# Mutations in an antibody Fv modelled against a ribosomal protein S13/S15 N-terminal domain-containing protein

The target is a ribosomal protein S13/S15 N-terminal domain-containing protein from Mesangiospermae.

Target sequence: MCITVKCYLGLAPEIPEDLYHLIKKAVAIRKHLERNRKDKDSKFRLILVESRIHRLARYYKRTKKLPPVWKYESTTASTLVA

Starting Fv, numbered sequentially along each chain: VH: EVKLLESGPGLVQPSQTLSLTCTVSGFSAPKYMDSWVRQPPGKGLEWIAAIINEGDALYNSALKSRLSINRDTSKSQVFLKMNSLQTEDTAIYFCTRLEVRELEFYWGPGTMVTVSS VL: DIQMTQSPPSLSASLGDKVTITCQASQDVDSFLAWYQQKPGKAPRQLIRYASSLSLGTPSRFSGSGSGRDFSFSISNVASEDIASYYCLQLDSGWTFGAGTKLEIK

All structures and outcomes are computed rather than measured, with each effect judged by comparing predicted interfaces.

## Round 1: heavy-chain Val100Ala

Heavy-chain Val100Ala is predicted to impair binding relative to the starting design. In CDR-H3, Val100 rests against target Ile47 and makes a backbone hydrogen bond to target Ser51. The variant cannot be placed reliably on the target, but alanine is probably too short to keep the hydrophobic contact. The starting design remains the running best.

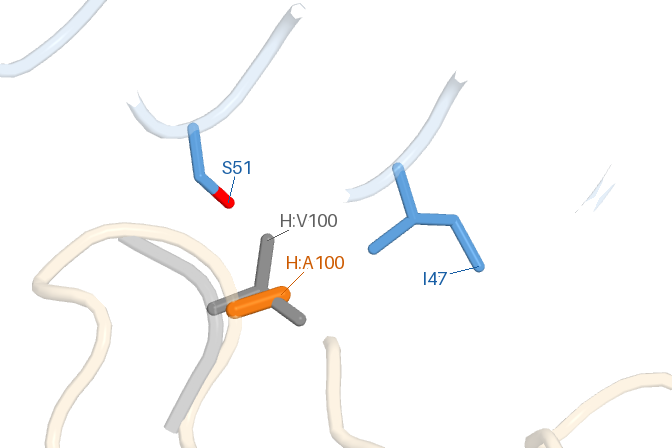
Heavy-chain Val100Ala, with the old side chain in gray, the new one in orange, and target Ile47 and Ser51 in blue. Only one of the repeated predictions is pictured each time, with dashes for its possible hydrogen bonds; the description keeps to bonds found in a majority of the models.

## Round 2: heavy-chain Leu58Tyr

Heavy-chain Leu58Tyr is computed to be strongly unfavorable. This CDR-H2 leucine lies against target Asp41 and Phe44, and with tyrosine the model finds no convincing arrangement of the complex. An aromatic ring can pair well with phenylalanine, but here it may be too bulky and rigid for the space. Leucine is kept.

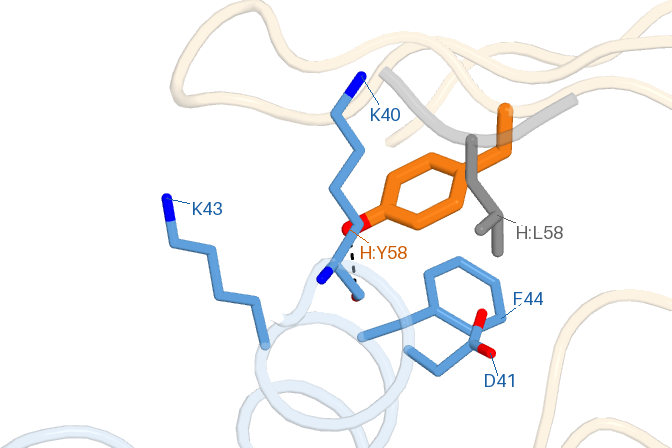
Heavy-chain Leu58Tyr beside target Lys40, Asp41, Lys43 and Phe44.

## Round 3: light-chain Ser93Asn

With light-chain Ser93Asn, the Fv is less likely to bind, by the model. Ser93 in CDR-L3 hydrogen-bonds to target Asp41, whereas the variant's contacts are uncertain. Asparagine can also donate a hydrogen bond, so the size and geometry of the donor may matter as much as its polarity. Serine stays.

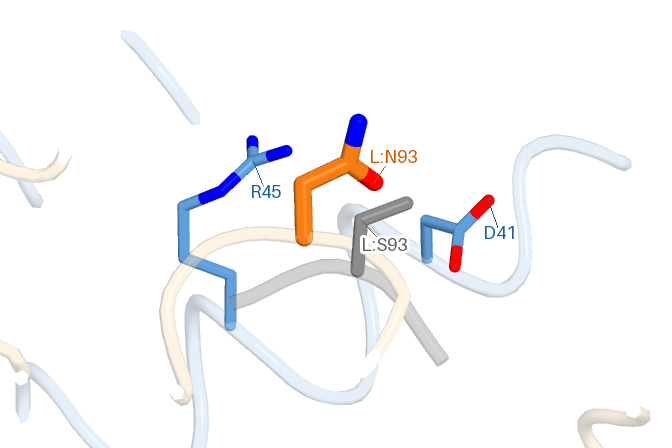
Light-chain Ser93Asn with target Asp41 and Arg45.

## Round 4: light-chain Asp30Glu

The light-chain Asp30Glu variant is predicted to bind more weakly. Asp30 in CDR-L1 forms a salt bridge with target Lys25, and no dependable structure emerges with glutamate. Because the charge is unchanged, the added methylene presumably positions the carboxylate less well. The mutation is dropped.

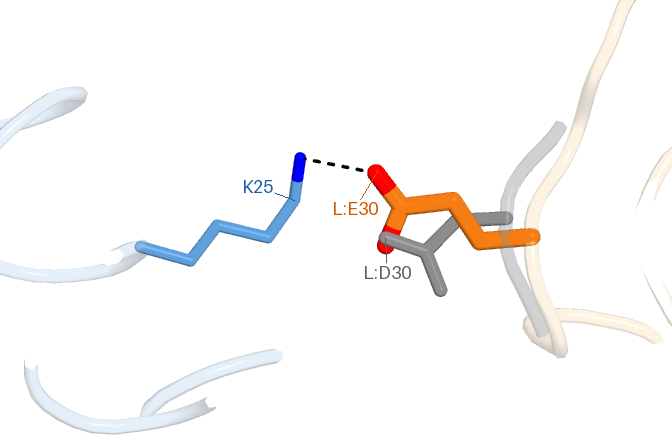
Light-chain Asp30Glu next to target Lys25.

## Round 5: heavy-chain Asp56Arg

Heavy-chain Asp56Arg is computed to be unfavorable. The CDR-H2 aspartate nestles against target Lys40 and Lys43 and forms salt bridges with both. The variant's binding mode is unresolved, but reversing the charge would be expected to turn that attraction into repulsion. Aspartate is retained.

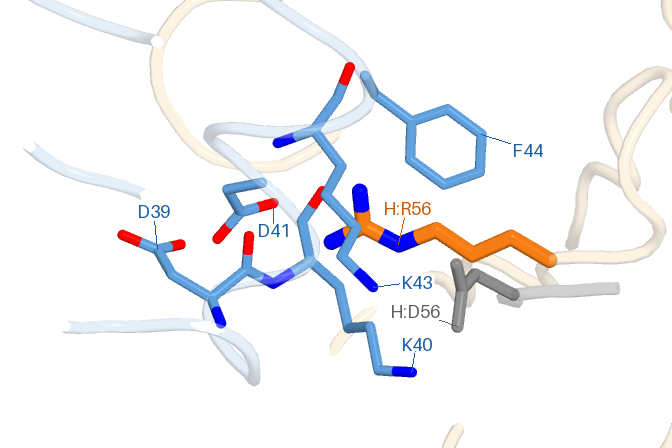
Heavy-chain Asp56Arg laid onto the earlier design's pose, with target Asp39, Lys40, Asp41, Lys43 and Phe44.

## Round 6: heavy-chain Leu58Gln

Heavy-chain Leu58Gln is predicted to impair binding severely. Leucine's packing against target Asp41 and Phe44 gives way to a complex too uncertain to interpret. Glutamine is close to leucine in size but polar. Taken with the tyrosine result, this suggests that the site needs both hydrophobicity and a compact shape, and leucine again stays.

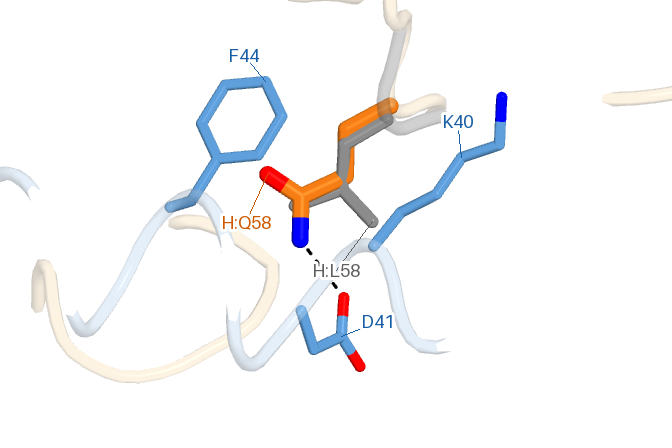
Heavy-chain Leu58Gln near target Lys40, Asp41 and Phe44.

## Round 7: heavy-chain Arg101Trp

Heavy-chain Arg101Trp is predicted to improve binding. In CDR-H3, Arg101 holds a positive charge close to target Arg58. Tryptophan removes that charge and leans against target His54. Relief of repulsion and the new packing could both contribute, and this round does not separate them. The variant becomes the running best.

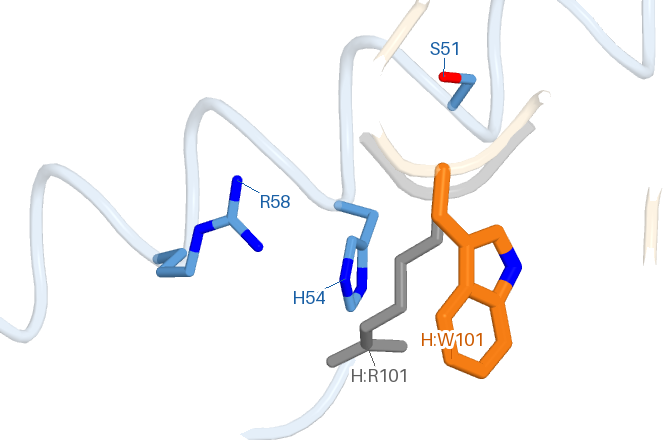
Heavy-chain Arg101Trp with target Ser51, His54 and Arg58.

## Round 8: light-chain Asp92Glu

The light-chain Asp92Glu variant is predicted to bind more tightly. In the running best, Asp92 of CDR-L3 forms a salt bridge with target Arg45. Glutamate keeps that bridge, adds another to target Lys25, and recovers a backbone hydrogen bond to target Arg45 seen in the starting design. Its extra length plausibly lets it reach both basic residues, although the same substitution is unfavorable at light-chain position 30. Glu92 is carried forward with heavy-chain Trp101.

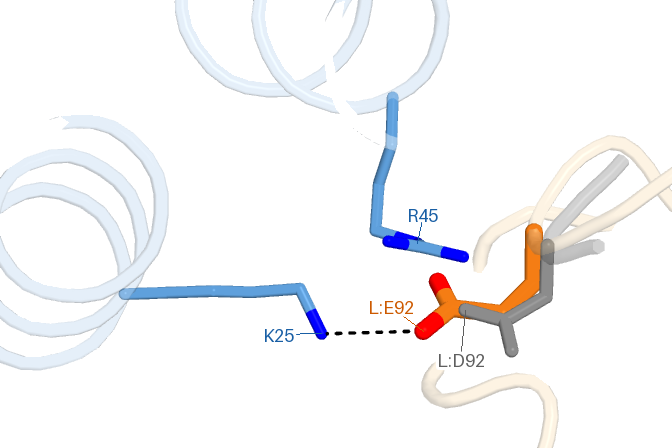
Light-chain Asp92Glu with target Lys25 and Arg45.

## Round 9: light-chain Phe32Tyr

Light-chain Phe32Tyr makes the Fv less likely to bind, by the model. Phe32 in CDR-L1 touches target Lys25, Leu48 and Val49, of which tyrosine keeps only Val49. Packing is also lost between heavy-chain Leu103 and target Ser51, and between light-chain Trp95 and target Leu48. The added hydroxyl may fit poorly in this largely nonpolar patch and shift the surrounding interface. Phenylalanine is kept.

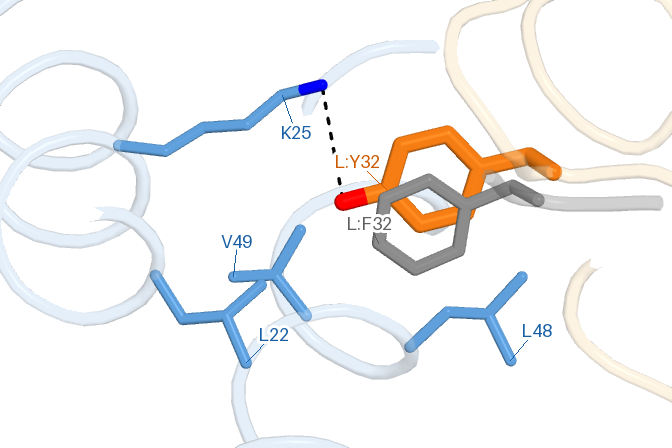
Light-chain Phe32Tyr among target Leu22, Lys25, Leu48 and Val49.

## Round 10: heavy-chain Val100Lys

Heavy-chain Val100Lys is computed to be highly unfavorable. Valine supplies packing against target Ile47 and a backbone hydrogen bond to target Ser51, while the lysine variant has no well-defined placement. A long, charged side chain probably suits this hydrophobic contact poorly. With alanine also disfavored, the position appears to need moderate nonpolar bulk, and valine remains.

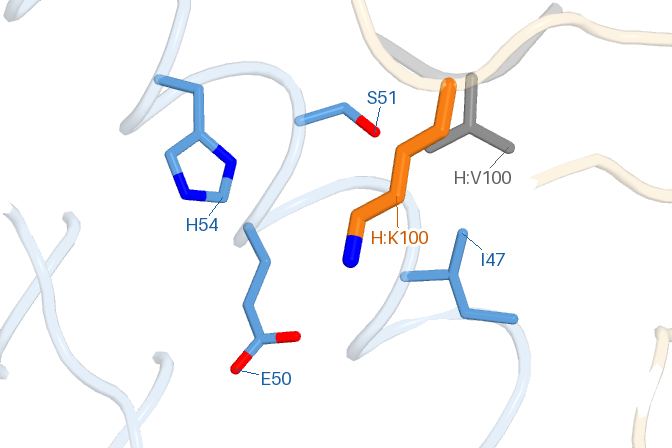
Heavy-chain Val100Lys beside target Ile47, Glu50, Ser51 and His54.

## Round 11: heavy-chain Trp101Glu

Heavy-chain Trp101Glu is computed to be favorable. In the running best, tryptophan lies across target Glu50, Ser51 and His54. Glutamate only grazes target Ser51, Arg55 and Arg58, and elsewhere light-chain Phe32 gains contact with target Leu22.

The tryptophan packing therefore seems dispensable. Predicted binding improves as heavy-chain position 101 goes from positive to neutral to negative, which suggests a general electrostatic attraction to the nearby target arginines, even without a defined salt bridge. Heavy-chain Glu101 joins light-chain Glu92 in the running best.

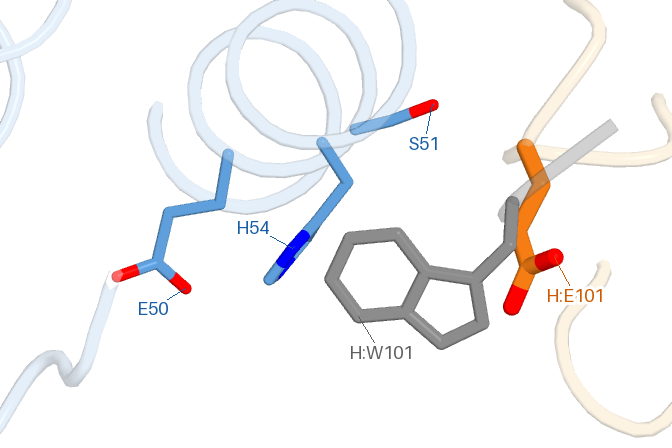
Heavy-chain Trp101Glu with target Glu50, Ser51 and His54.

## Round 12: heavy-chain Ala29Pro

Heavy-chain Ala29Pro leaves predicted binding essentially unchanged. Neither residue at this CDR-H1 position makes consistent contact with the target. Heavy-chain Ile52 picks up packing against target Lys43, without evident benefit. The loop seems to tolerate proline's restricted backbone, but the mutation is not adopted.

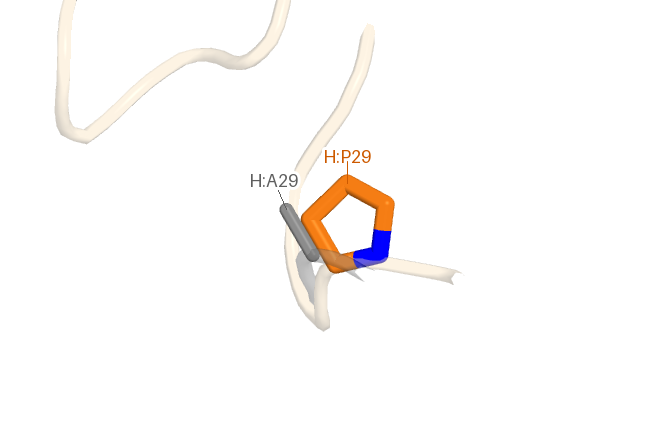
Heavy-chain Ala29Pro, with no target residue close enough to be drawn.

## Round 13: light-chain Ser31Leu

With light-chain Ser31Leu, the Fv is predicted to bind more weakly. Neither serine nor the larger, hydrophobic leucine engages the target steadily from this CDR-L1 position, so the contacts do not explain the result. The running best keeps serine.

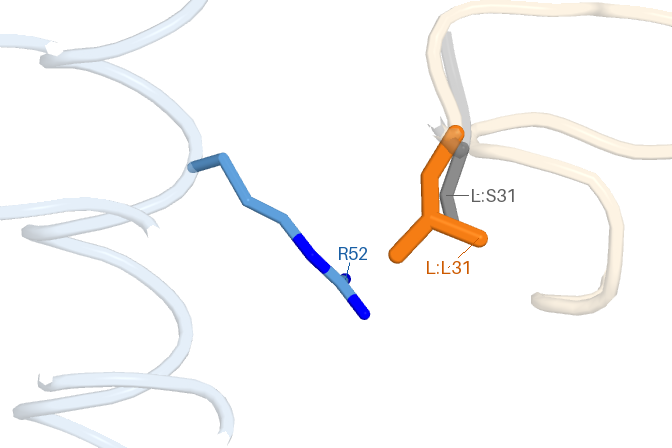
Light-chain Ser31Leu and target Arg52.

## Round 14: light-chain Ser93Thr

Light-chain Ser93Thr is predicted to impair binding greatly. Serine's hydrogen bond to target Asp41 is lost, and threonine instead presses against that aspartate and hydrogen-bonds to target Arg45. The extra methyl group may steer the hydroxyl away from its original partner. As with asparagine, a larger polar residue seems unable to reproduce the fit of serine, which is retained.

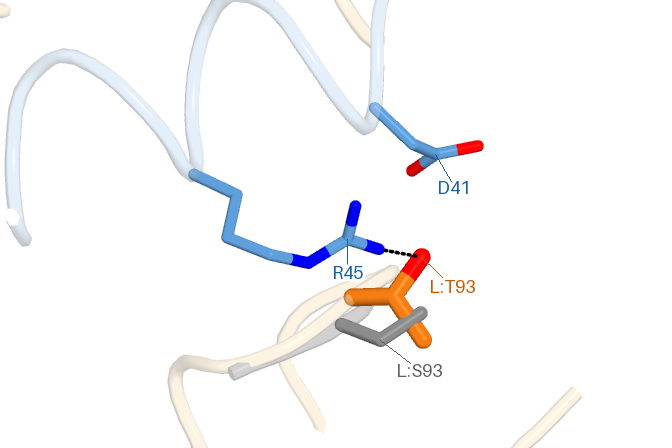
Light-chain Ser93Thr beside target Asp41 and Arg45.

## Round 15: light-chain Glu92Lys

The light-chain Glu92Lys variant is far less likely to bind, by the model. Glutamate pairs with target Lys25 and Arg45 and makes a backbone hydrogen bond to the latter, whereas lysine yields no trustworthy complex. A positive charge beside these basic residues probably repels them, consistent with both acidic side chains faring better here. Glutamate stays.

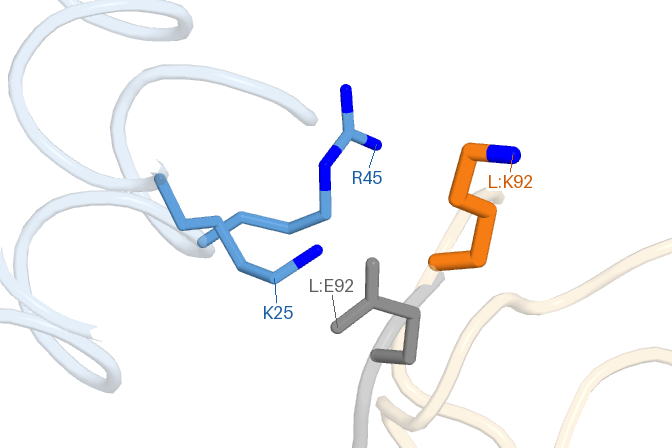
Light-chain Glu92Lys near target Lys25 and Arg45.

## Round 16: light-chain Gly94Val

Light-chain Gly94Val is computed to be roughly neutral. Gly94 in CDR-L3 makes a backbone hydrogen bond to target Asp41, and valine preserves it while adding packing against the same residue. A main-chain bond can survive a change of side chain, and nonpolar contact with an aspartate probably adds little. Glycine remains in the running best.

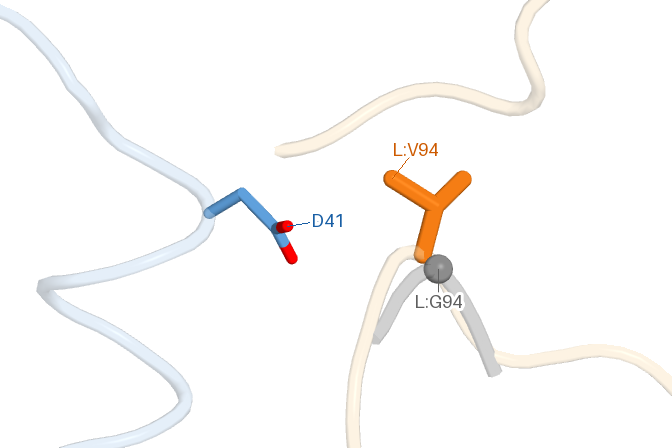
Light-chain Gly94Val next to target Asp41.

## Round 17: heavy-chain Ala57Thr

Heavy-chain Ala57Thr is predicted to impair binding. Alanine and threonine alike only brush target Lys40 and Phe44 from this CDR-H2 position, so the contacts offer no explanation. A branched side chain might disturb the loop between heavy-chain Asp56 and Leu58, though this is conjecture. Alanine is kept.

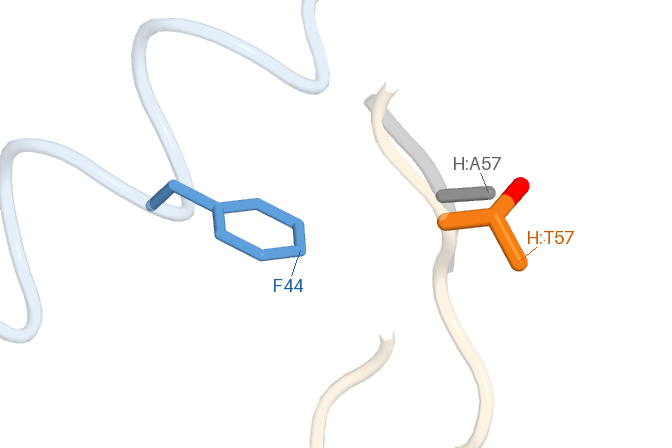
Heavy-chain Ala57Thr with target Phe44.

## Round 18: heavy-chain Ile52Phe

The heavy-chain Ile52Phe variant is predicted to bind much more weakly. Ile52 in CDR-H2 fits against target Phe44 and Ile47, and with phenylalanine the model cannot settle on a binding mode. Both side chains are hydrophobic, so the size and flat shape of the ring are the likely problem. Isoleucine is retained.

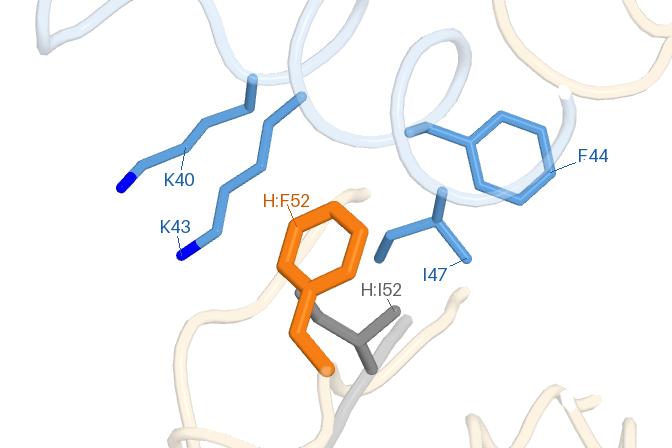
Heavy-chain Ile52Phe among target Lys40, Lys43, Phe44 and Ile47.

## The design with heavy-chain Arg101Glu and light-chain Asp92Glu

The best design overall carries heavy-chain Arg101Glu, reached by way of tryptophan, and light-chain Asp92Glu. By the model, it is far more likely to bind than the starting Fv, although its interface is predicted with only moderate confidence.

Final Fv: VH: EVKLLESGPGLVQPSQTLSLTCTVSGFSAPKYMDSWVRQPPGKGLEWIAAIINEGDALYNSALKSRLSINRDTSKSQVFLKMNSLQTEDTAIYFCTRLEVEELEFYWGPGTMVTVSS VL: DIQMTQSPPSLSASLGDKVTITCQASQDVDSFLAWYQQKPGKAPRQLIRYASSLSLGTPSRFSGSGSGRDFSFSISNVASEDIASYYCLQLESGWTFGAGTKLEIK

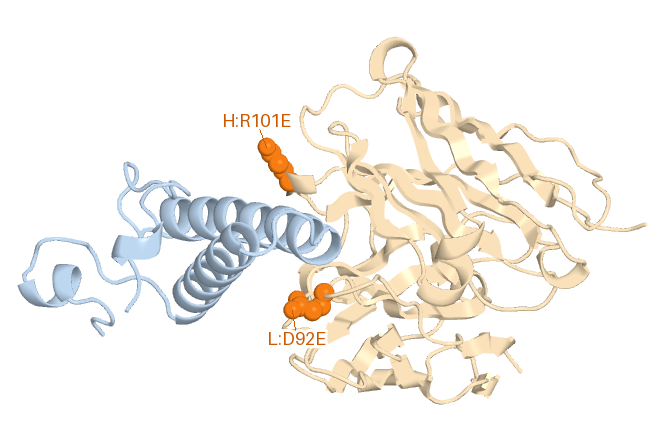
The whole final complex, with the target in pale blue, the Fv in pale orange, and the side chains that differ from the start as orange spheres.

## What the predictions favor against this target

The predictions favor a closely fitted hydrophobic center flanked by acidic side chains. Heavy-chain Met33, Ala50, Ile52, Leu58 and Val100 cover the helical target surface formed by Phe44, Ile47 and Leu48. Light-chain Trp95 also meets target Leu48, and light-chain Phe32 extends the packing to target Leu22 and Val49. Where these positions are varied, the preferred residues are medium-sized, branched aliphatic ones at heavy-chain positions 52, 58 and 100, and phenylalanine over tyrosine at light-chain position 32.

Around this center the target is largely basic, and the model favors acids of suitable length. Heavy-chain Asp56 pairs with target Lys40 and Lys43, light-chain Asp30 with target Lys25, and the longer light-chain Glu92 with target Lys25 and Arg45. Heavy-chain Glu102, which is never varied, bridges to target Arg55 and Arg58, with heavy-chain Glu101 adding negative charge nearby. The acidic target Asp41 is best met by serine at light-chain position 93 and by the backbone of light-chain position 94, where glycine and valine serve about equally.

The predictions disfavor positive charge facing the target's lysines and arginines, as well as polar, undersized or bulkier aromatic replacements in the hydrophobic center. They also argue against assuming that a mutation is harmless because it is conservative, like light-chain Ser93Thr, or because it makes little contact, like light-chain Ser31Leu and heavy-chain Ala57Thr.